# Tuning a nanobody against a transposase zinc-finger protein

The target is Transposase IS204/IS1001/IS1096/IS1165 zinc-finger domain-containing protein.

Target sequence: MPAISYRGRAHPYLENKIPTLDDADGLGQFVRAGCGRCKTIRFHRPAEIRELIGQNIHILHLQGRFRCDQCGAKEYMTVEFKTLLAREIPGLVVRELVEVQWVKKPLWRDRRL

Starting nanobody, numbered sequentially along the chain: QVQLVESGGGLVQAGGSLRLSCAASESLDSNFAVGWFRQAPGPEREFVATISWGDGSTYYRNSVKGRFTISRDNAKNTVYLQMNNMKPEDTAVYYCAARGLISLNSGRSDAYWGQGTQVTVSS

Predicted complex (target, then binder):
């Protein structure tokens, strides 16, 4: 079967072999998220994305969990699991999840007396 | 700013069906994924199903695939979870959540959670 298209590019994955965040973490890969229009690239650790969104999502749906907040155009978003060479790791800027803050919000109900 | 209110929980016999609703206080836009998580007695809240507000794509936990269906009604700002062929292991507090997509530049991804609705499946 031909590879599944991903933003107009062929994907090599068979459906039952589609890698997930947990797979990428186990292989020491990074999540590379970018906007081709704005030339922005961010590297994330898969386990931290997994922690943030609370689910072990596979690569074909992970793109839909990112947005470019500079241009808003979704057709230039790219997300992939990337294996980096040892020489590429020194100096790499990784966006690190420091904490998830919980904010209390009141819920009100009007009651007629 | 966005408040989520779950409803439709209750007691059901094994093999039965329930439909959960999650009403949002304001219109959601394409920058959200909305879904359901559940917490049984025990430490962890587990993912159940999500729907992307932008393209309507859905994703399910494997153990509920084929039994549960997530859907949305944009006019009512409401997400539904149709739960069929329910099993005792589906017993949990079900939470609705709306999560903003992860912003590439700012890194922001805010989530809004409902207060939960109890679902109990008796055997």
């Amino acid at each position: 079967m031909p590879a599944i298209s991903y933003r107009g590019r062929a994907h090599p994955y068979l459906e039952n072999k589609i890698p997930t965040l947990d797979d990428a973490d186990g292989l020491g890969q990074f999540v590379r998220a970018g906007c081709g229009r704005c030339k922005t690239i961010r590297f994330h650790r898969p386990a931290e994305i997994r922690e943030l969104i609370g689910q072990n999502i596979h690569i074909l749906h992970l793109q839909g969990r990112f947005r470019c907040d500079q241009c808003g155009a979704k057709e230039y978003m790219t997300v992939e699991f990337k294996t980096l060479l040892a020489r590429e790791i020194p100096g790499l800027v990784v966006r690190e999840l420091v904490e998830v803050q919980w904010v209390k919000k009141p819920l009100w109900r009007d009651r007629r007396l | 700013q966005v408040q989520l209110v779950e409803s439709g929980g209750g007691l059901v016999q094994a093999g039965g069906s329930l439909r959960l609703s999650c009403a949002a206080s304001e219109s959601l836009d394409s920058n959200f994924a909305v879904g359901w998580f559940r917490q049984a007695p025990g430490p962890e809240r587990e993912f159940v199903a999500t729907i992307s507000w932008g393209d309507g794509s859905t994703y399910y936990r494997n153990s509920v695939k084929g039994r549960f269906t997530i859907s949305r009604d944009n006019a009512k700002n409401t997400v539904y979870l149709q739960m069929n062929n329910m099993k005792p292991e589906d017993t949990a507090v079900y939470y609705c959540a709306a999560r903003g997509l992860i912003s590439l530049n700012s890194g922001r991804s805010d989530a809004y959670w409902g207060q939960g609705t109890q679902v109990t499946v008796s055997s």

Every structure and binding effect described here is a computational prediction, not a measurement.

## CDR3 and its neighboring loops

With aspartate in place of the binder's Asn31 and tyrosine in place of its Ser103, is binding stronger or weaker? Weaker, by prediction, so the starting design remains the reference, the best design so far. In CDR1, Asp31 trades a hydrogen bond to target Arg67 for salt bridges with Arg67 and Lys74. In CDR3, Tyr103 rests against target Arg67 as well as Asp69, while some packing elsewhere disappears. New salt bridges evidently do not guarantee a gain.

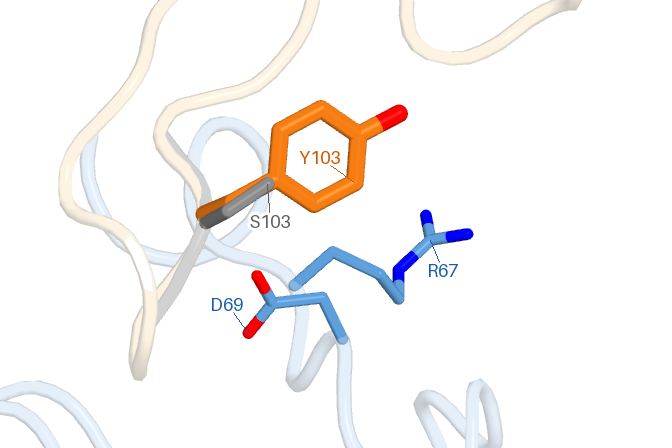
Tyrosine in place of Ser103 by target Arg67 and Asp69, with the old side chain gray, the new one orange and target residues blue. Dashes in these pictures mark polar contacts in a single prediction; the text goes by what most predictions agree on, which may be fewer bonds.

What does methionine in place of Tyr112 do to target engagement? It is predicted to weaken it greatly, leaving no reliable bound arrangement. This CDR3 tyrosine has no steady target contact, so contacts do not explain the loss.

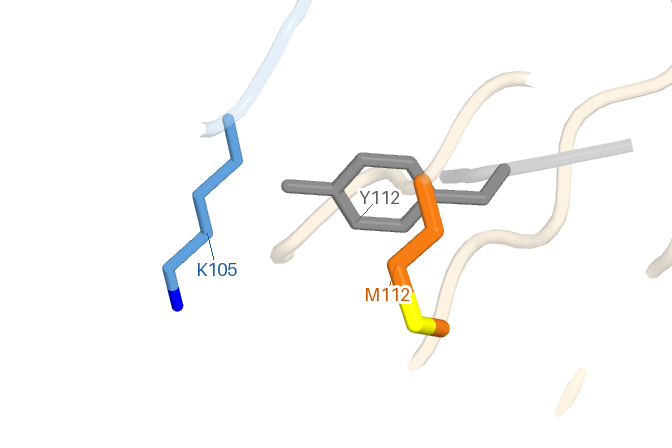
Methionine in place of Tyr112, near target Lys105.

Do histidine in place of Tyr59 and arginine in place of Asn105 make a better or worse binder? A far worse one, as modelled, with no dependable placement. Tyr59 in CDR2 lies against target Gln55 and Ile57, and Asn105 in CDR3 hydrogen-bonds to target Asp69. Disturbing either could be responsible.

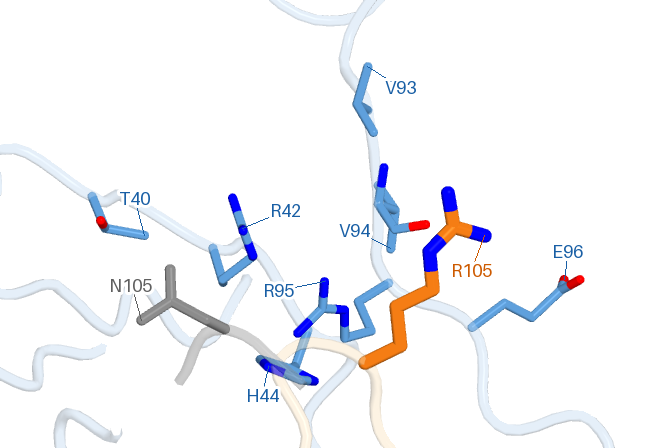
Arginine in place of Asn105, overlaid on the reference pose near target Thr40, Arg42 and Arg95.

Are glutamate in place of Leu101 and arginine in place of Ser106 enhancing, neutral or detrimental? Strongly detrimental to predicted affinity, and the complex becomes uncertain. In the reference, Leu101 covers target Gly64 through Arg67, and Ser106 hydrogen-bonds to target Asp69. Charged replacements may disrupt this close CDR3 fit.

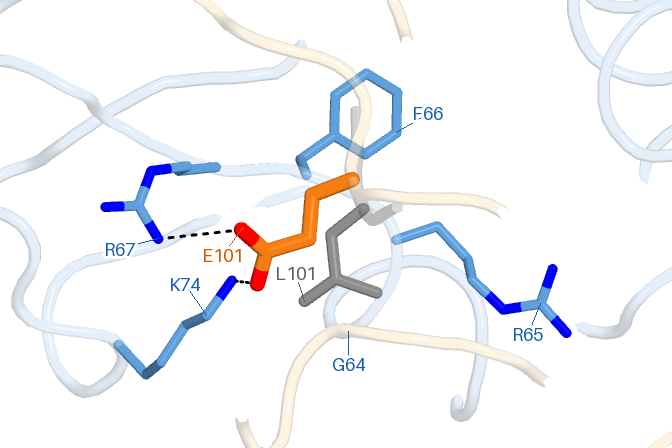
Glutamate in place of Leu101, by target Gly64 through Arg67 and Lys74.

## Around target Arg65

With aspartate in place of Thr50 and lysine in place of Arg99, does the binder hold on more tightly? The prediction says yes, and this variant becomes the reference. In CDR2, Asp50 turns a hydrogen bond with target Arg65 into a salt bridge. In CDR3, Lys99 hydrogen-bonds to the backbones of target Leu52 and Ile53 but loses arginine's packing there. Charge pairing plausibly helps, though neither mutation is tested alone.

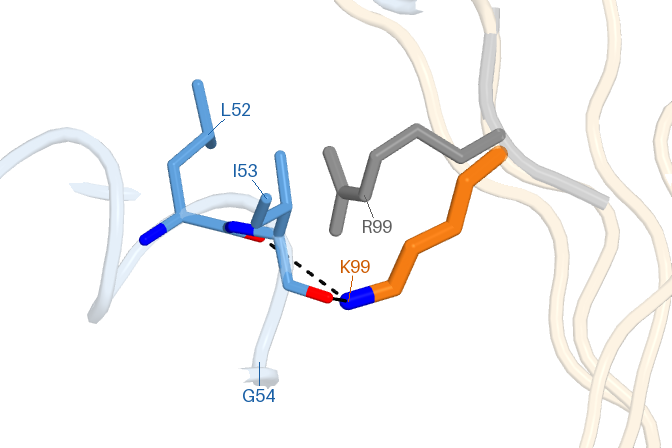
Lysine in place of Arg99, by target Leu52, Ile53 and Gly54.

Is binding diminished by aspartate in place of the binder's Ala33 and tyrosine in place of Ser103? Yes, predicted binding falls. Where alanine only grazes target Arg65, Asp33 in CDR1 forms salt bridges with it and with target Arg7, but binder Asp50 loses its own bridge. Tyr103 gives up the hydrogen bond that serine now makes to target Arg67. This round cannot separate the two effects.

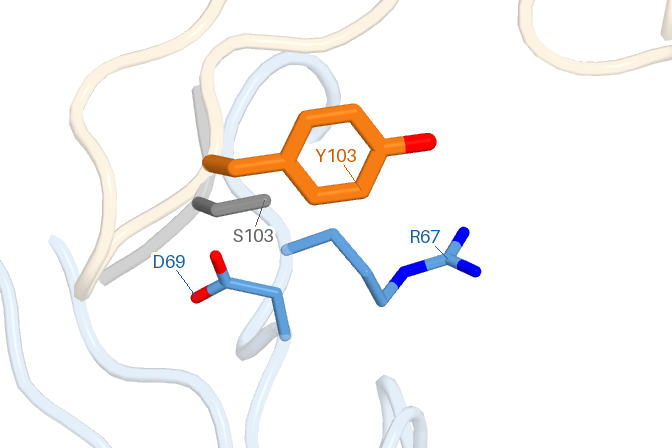
Tyrosine in place of Ser103, by target Arg67 and Asp69.

## The tip of CDR3

Is the binder stronger or weaker with histidine in place of Leu104? It is expected to be weaker. Leucine nestles among target Ala33, Gly34, Cys35, Thr40 and Arg42. Histidine adds hydrogen bonds to target Thr40 but loses the Cys35 contact and a backbone hydrogen bond to Asp69. The pocket seems to suit leucine's nonpolar shape better than a polar ring.

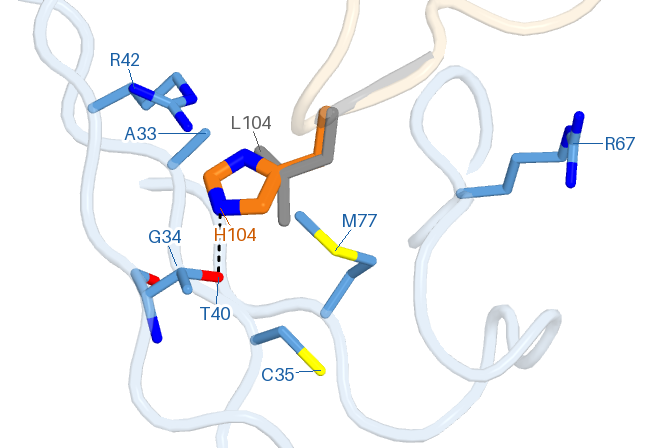
Histidine in place of Leu104, among target Ala33, Cys35, Thr40, Arg42 and Met77.

What follows for engagement from aspartate in place of Asn105? Much weaker engagement is predicted. Asparagine hydrogen-bonds to target Thr40 and Asp69. Aspartate gains a salt bridge with target Arg42 but puts a negative charge beside Asp69, and that repulsion probably outweighs the gain.

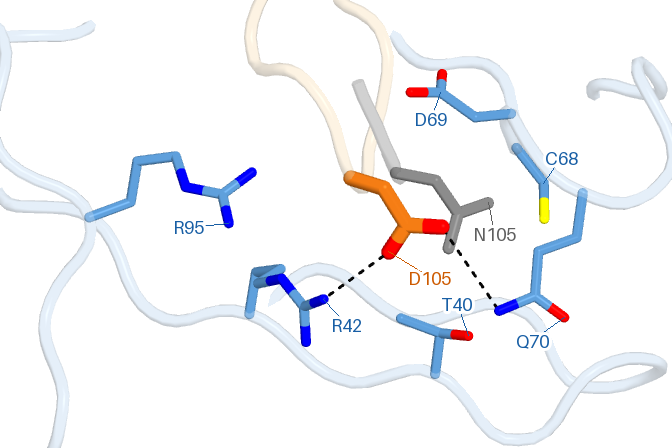
Aspartate in place of Asn105, by target Thr40, Arg42, Asp69 and Gln70.

Would glycine in place of Ser30 and glutamate in place of Leu101 give a better or worse binder? A worse one, by prediction. Gly30 in CDR1 loses a faint contact with target Lys74. Glu101 keeps leucine's packing partners and forms a salt bridge with that lysine, but binder Ser103 loses its hydrogen bond to target Arg67. Partly burying a charge may cost more than the bridge returns.

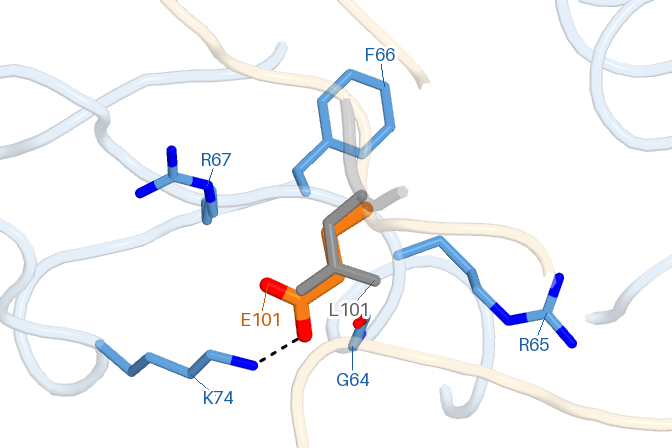
Glutamate in place of Leu101, by target Arg65, Phe66, Arg67 and Lys74.

How should methionine in place of Leu104 with aspartate in place of Gly107 be classed? As highly detrimental to computed affinity, with no trustworthy complex. Leu104 normally fills its pocket, while Gly107 only brushes target Arg95. A poorer pocket fit or the loss of glycine's backbone freedom could each unsettle the loop.

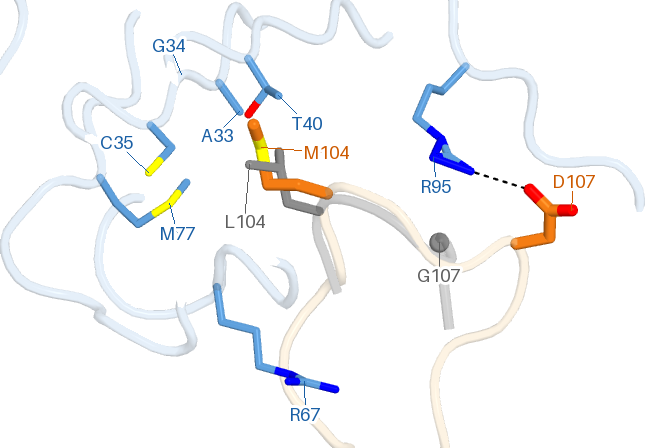
Methionine in place of Leu104 and aspartate in place of Gly107, near target Cys35, Thr40 and Arg95.

## CDR3 and the edges of the interface

Does the grip tighten with asparagine in place of Asp29 and arginine in place of Lys99? Seemingly yes, in the prediction, and both mutations enter the reference. The restored Arg99 again packs against target Leu52 and Ile53, giving up lysine's hydrogen bond to the Ile53 backbone. Its broad side chain may fit better. Position 29 in CDR1 has no steady contact either way, but removing its charge could also contribute.

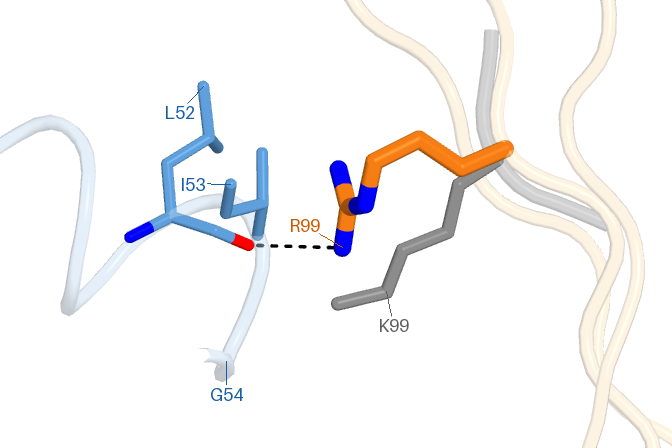
Arginine in place of Lys99, by target Leu52, Ile53 and Gly54.

Does tyrosine in place of Ser103, on its own, diminish binding? Yes, modelled binding drops. The ring lies against target Arg67 and Asp69 without serine's hydrogen bond to Arg67, and binder Asn31 and Ala33 lose packing. Every variant carrying this tyrosine fares worse, suggesting that it is too bulky here.

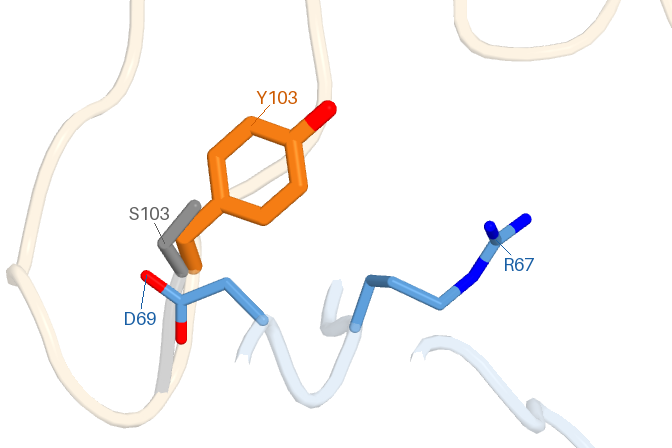
Tyrosine in place of Ser103, beside target Arg67 and Asp69.

Is binding stronger or weaker with glycine in place of Ser30 and valine in place of Ser109? Far weaker, as computed. The serines only skim target Lys74 and Leu52, respectively, and their replacements make no steady contact. Binder Asn31, Ala33 and Arg99 lose some packing, but the contacts do not readily explain so large a drop.

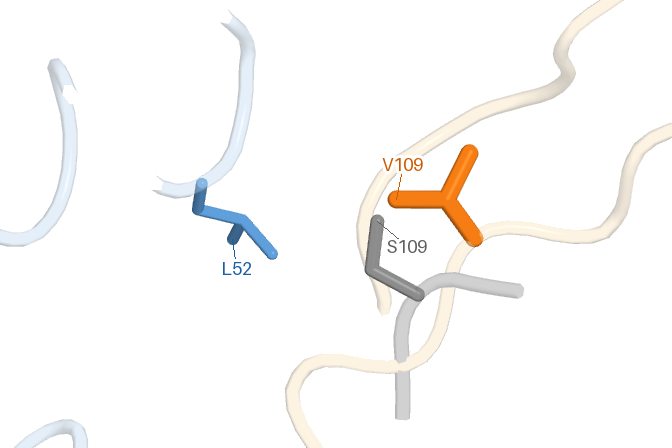
Valine in place of Ser109, near target Leu52.

How does engagement respond to glycine in place of Ser57 and phenylalanine in place of Leu104? It is predicted to weaken. Position 57 in CDR2 stays in marginal contact with target His61. Phe104 reaches target Phe66, Cys68 and Met77 but loses Cys35 and the backbone hydrogen bonds to Arg42 and Arg95. The larger ring may displace the loop.

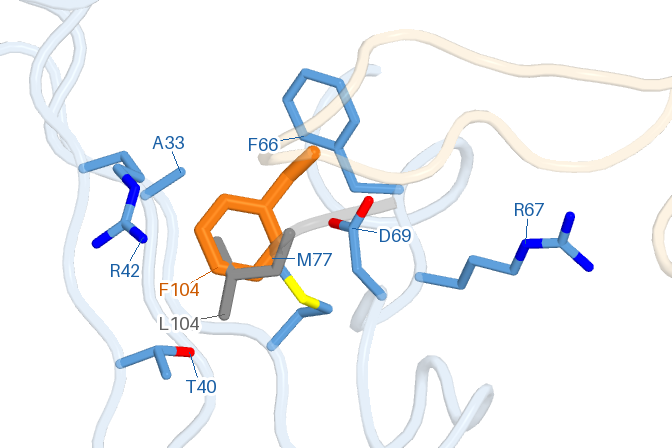
Phenylalanine in place of Leu104, among target Thr40, Arg42, Phe66 and Met77.

Do lysine in place of Leu104 and glutamate in place of Ser106 leave the binder better or worse? Far worse, by prediction, without a credible docking position. Lysine would bring charge into leucine's pocket, and glutamate would put an acid where serine hydrogen-bonds to target Asp69. Either could be costly.

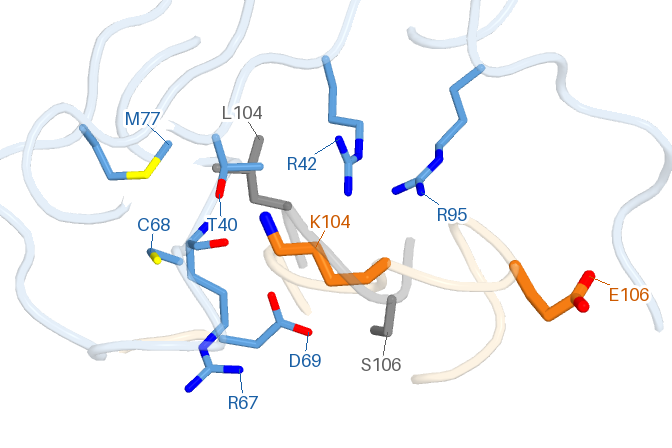
Lysine in place of Leu104 and glutamate in place of Ser106, overlaid on the reference pose near target Arg42, Asp69 and Arg95.

## Along target Gly64 to Asp69

Are histidines in place of Asn31 and Leu101 enhancing, neutral or detrimental? Severely detrimental to expected affinity. His31 still touches target Arg67 but no longer hydrogen-bonds to it. His101 keeps most of leucine's packing and bonds to the backbone of target Gly64. Binder Arg99 meanwhile loses its bond to target Leu52 and approaches the like-charged Arg65, so part of the cost may be indirect.

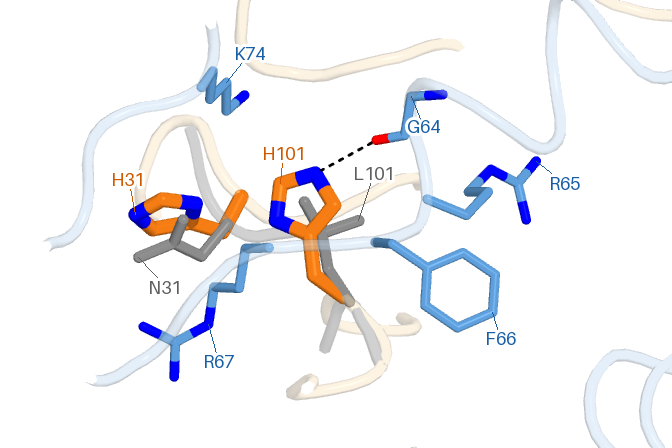
Histidines in place of Asn31 and Leu101, by target Gly64 through Arg67.

Does aspartate in place of the binder's Ala33, alone, give a tighter hold? Yes, as modelled, and this becomes the reference. Simple packing against target Arg65 becomes a salt bridge, while binder Asp50 exchanges its own bridge for a hydrogen bond to target His61. The acid appears well placed to offset Arg65. Its earlier setback may reflect the accompanying Tyr103, although the reference also differs between those rounds.

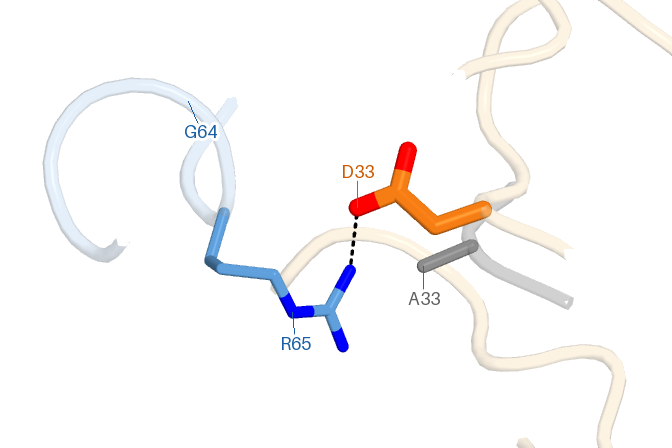
Aspartate in place of binder Ala33, by target Gly64 and Arg65.

Is binding diminished with leucine in place of Arg99 and valine in place of Leu104? Yes, predicted binding falls sharply, and the binder shifts position. Leu99 lacks arginine's hydrogen bonds to target Ile53, Gln55 and Arg65. The shorter Val104 no longer reaches target Ala33, Gly34, Cys35 or Thr40. Two anchors probably loosen together.

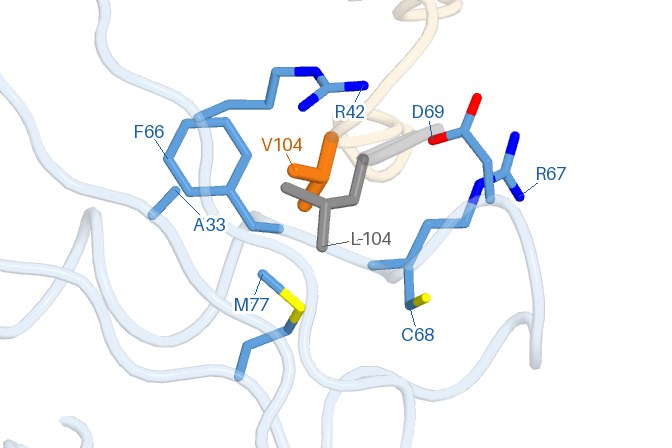
Valine in place of Leu104, near target Ala33, Arg42, Phe66 and Met77.

What happens to engagement with phenylalanine in place of Leu101 and threonine in place of Asn105? It is expected to be much weaker. Phe101 loses leucine's contact with target Phe66. Thr105 still hydrogen-bonds to target Asp69 but loses the packing against it and the bond to Thr40. Similar chemistry in a different shape seems insufficient at one or both sites.

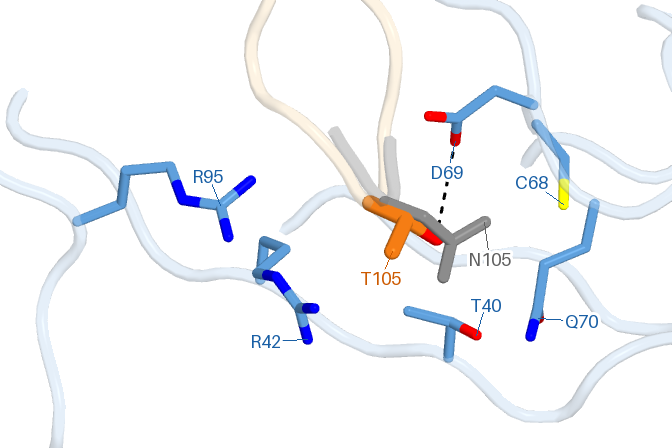
Threonine in place of Asn105, by target Thr40, Asp69 and Arg95.

## The whole interface

The best design carries asparagine in place of Asp29 and aspartates in place of Ala33 and Thr50, with Arg99 restored. It is predicted to bind far better than the start, in a confidently modelled complex.

Final sequence: QVQLVESGGGLVQAGGSLRLSCAASESLNSNFDVGWFRQAPGPEREFVADISWGDGSTYYRNSVKGRFTISRDNAKNTVYLQMNNMKPEDTAVYYCAARGLISLNSGRSDAYWGQGTQVTVSS

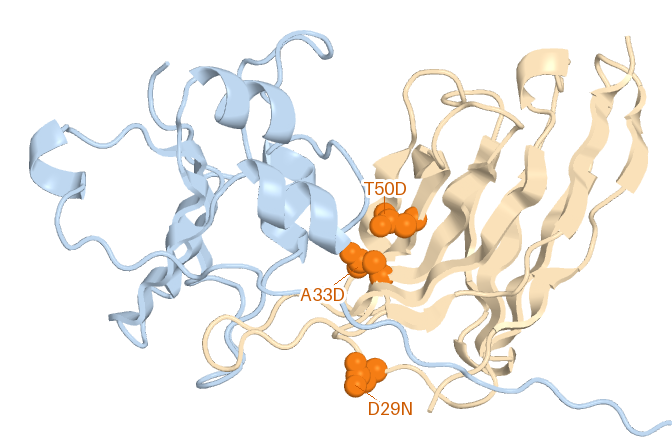
The final complex, with the target pale blue, the binder pale orange and side chains that differ from the start as orange spheres.

What does this target want from a binder? The predictions favor a CDR3 whose backbone, at Ile102 and Leu104, pairs with the target backbone at Arg65 and Arg67. Along that loop they favor arginine at 99, leucine at 101 and 104, a small serine at 103, and neutral hydrogen-bonding Asn105 and Ser106 against target Asp69. Outside it, they favor aspartate at binder position 33 facing target Arg65, alongside Asp50 and Asn29, whose separate contributions are unknown.

The predictions disfavor tyrosine at binder position 103, histidine at 104 and an acid at 105. Paired mutations also caution against other replacements for Leu104, and against charges or rings at 101. Even a residue with little initial contact, such as binder Tyr112, should not be assumed free to change.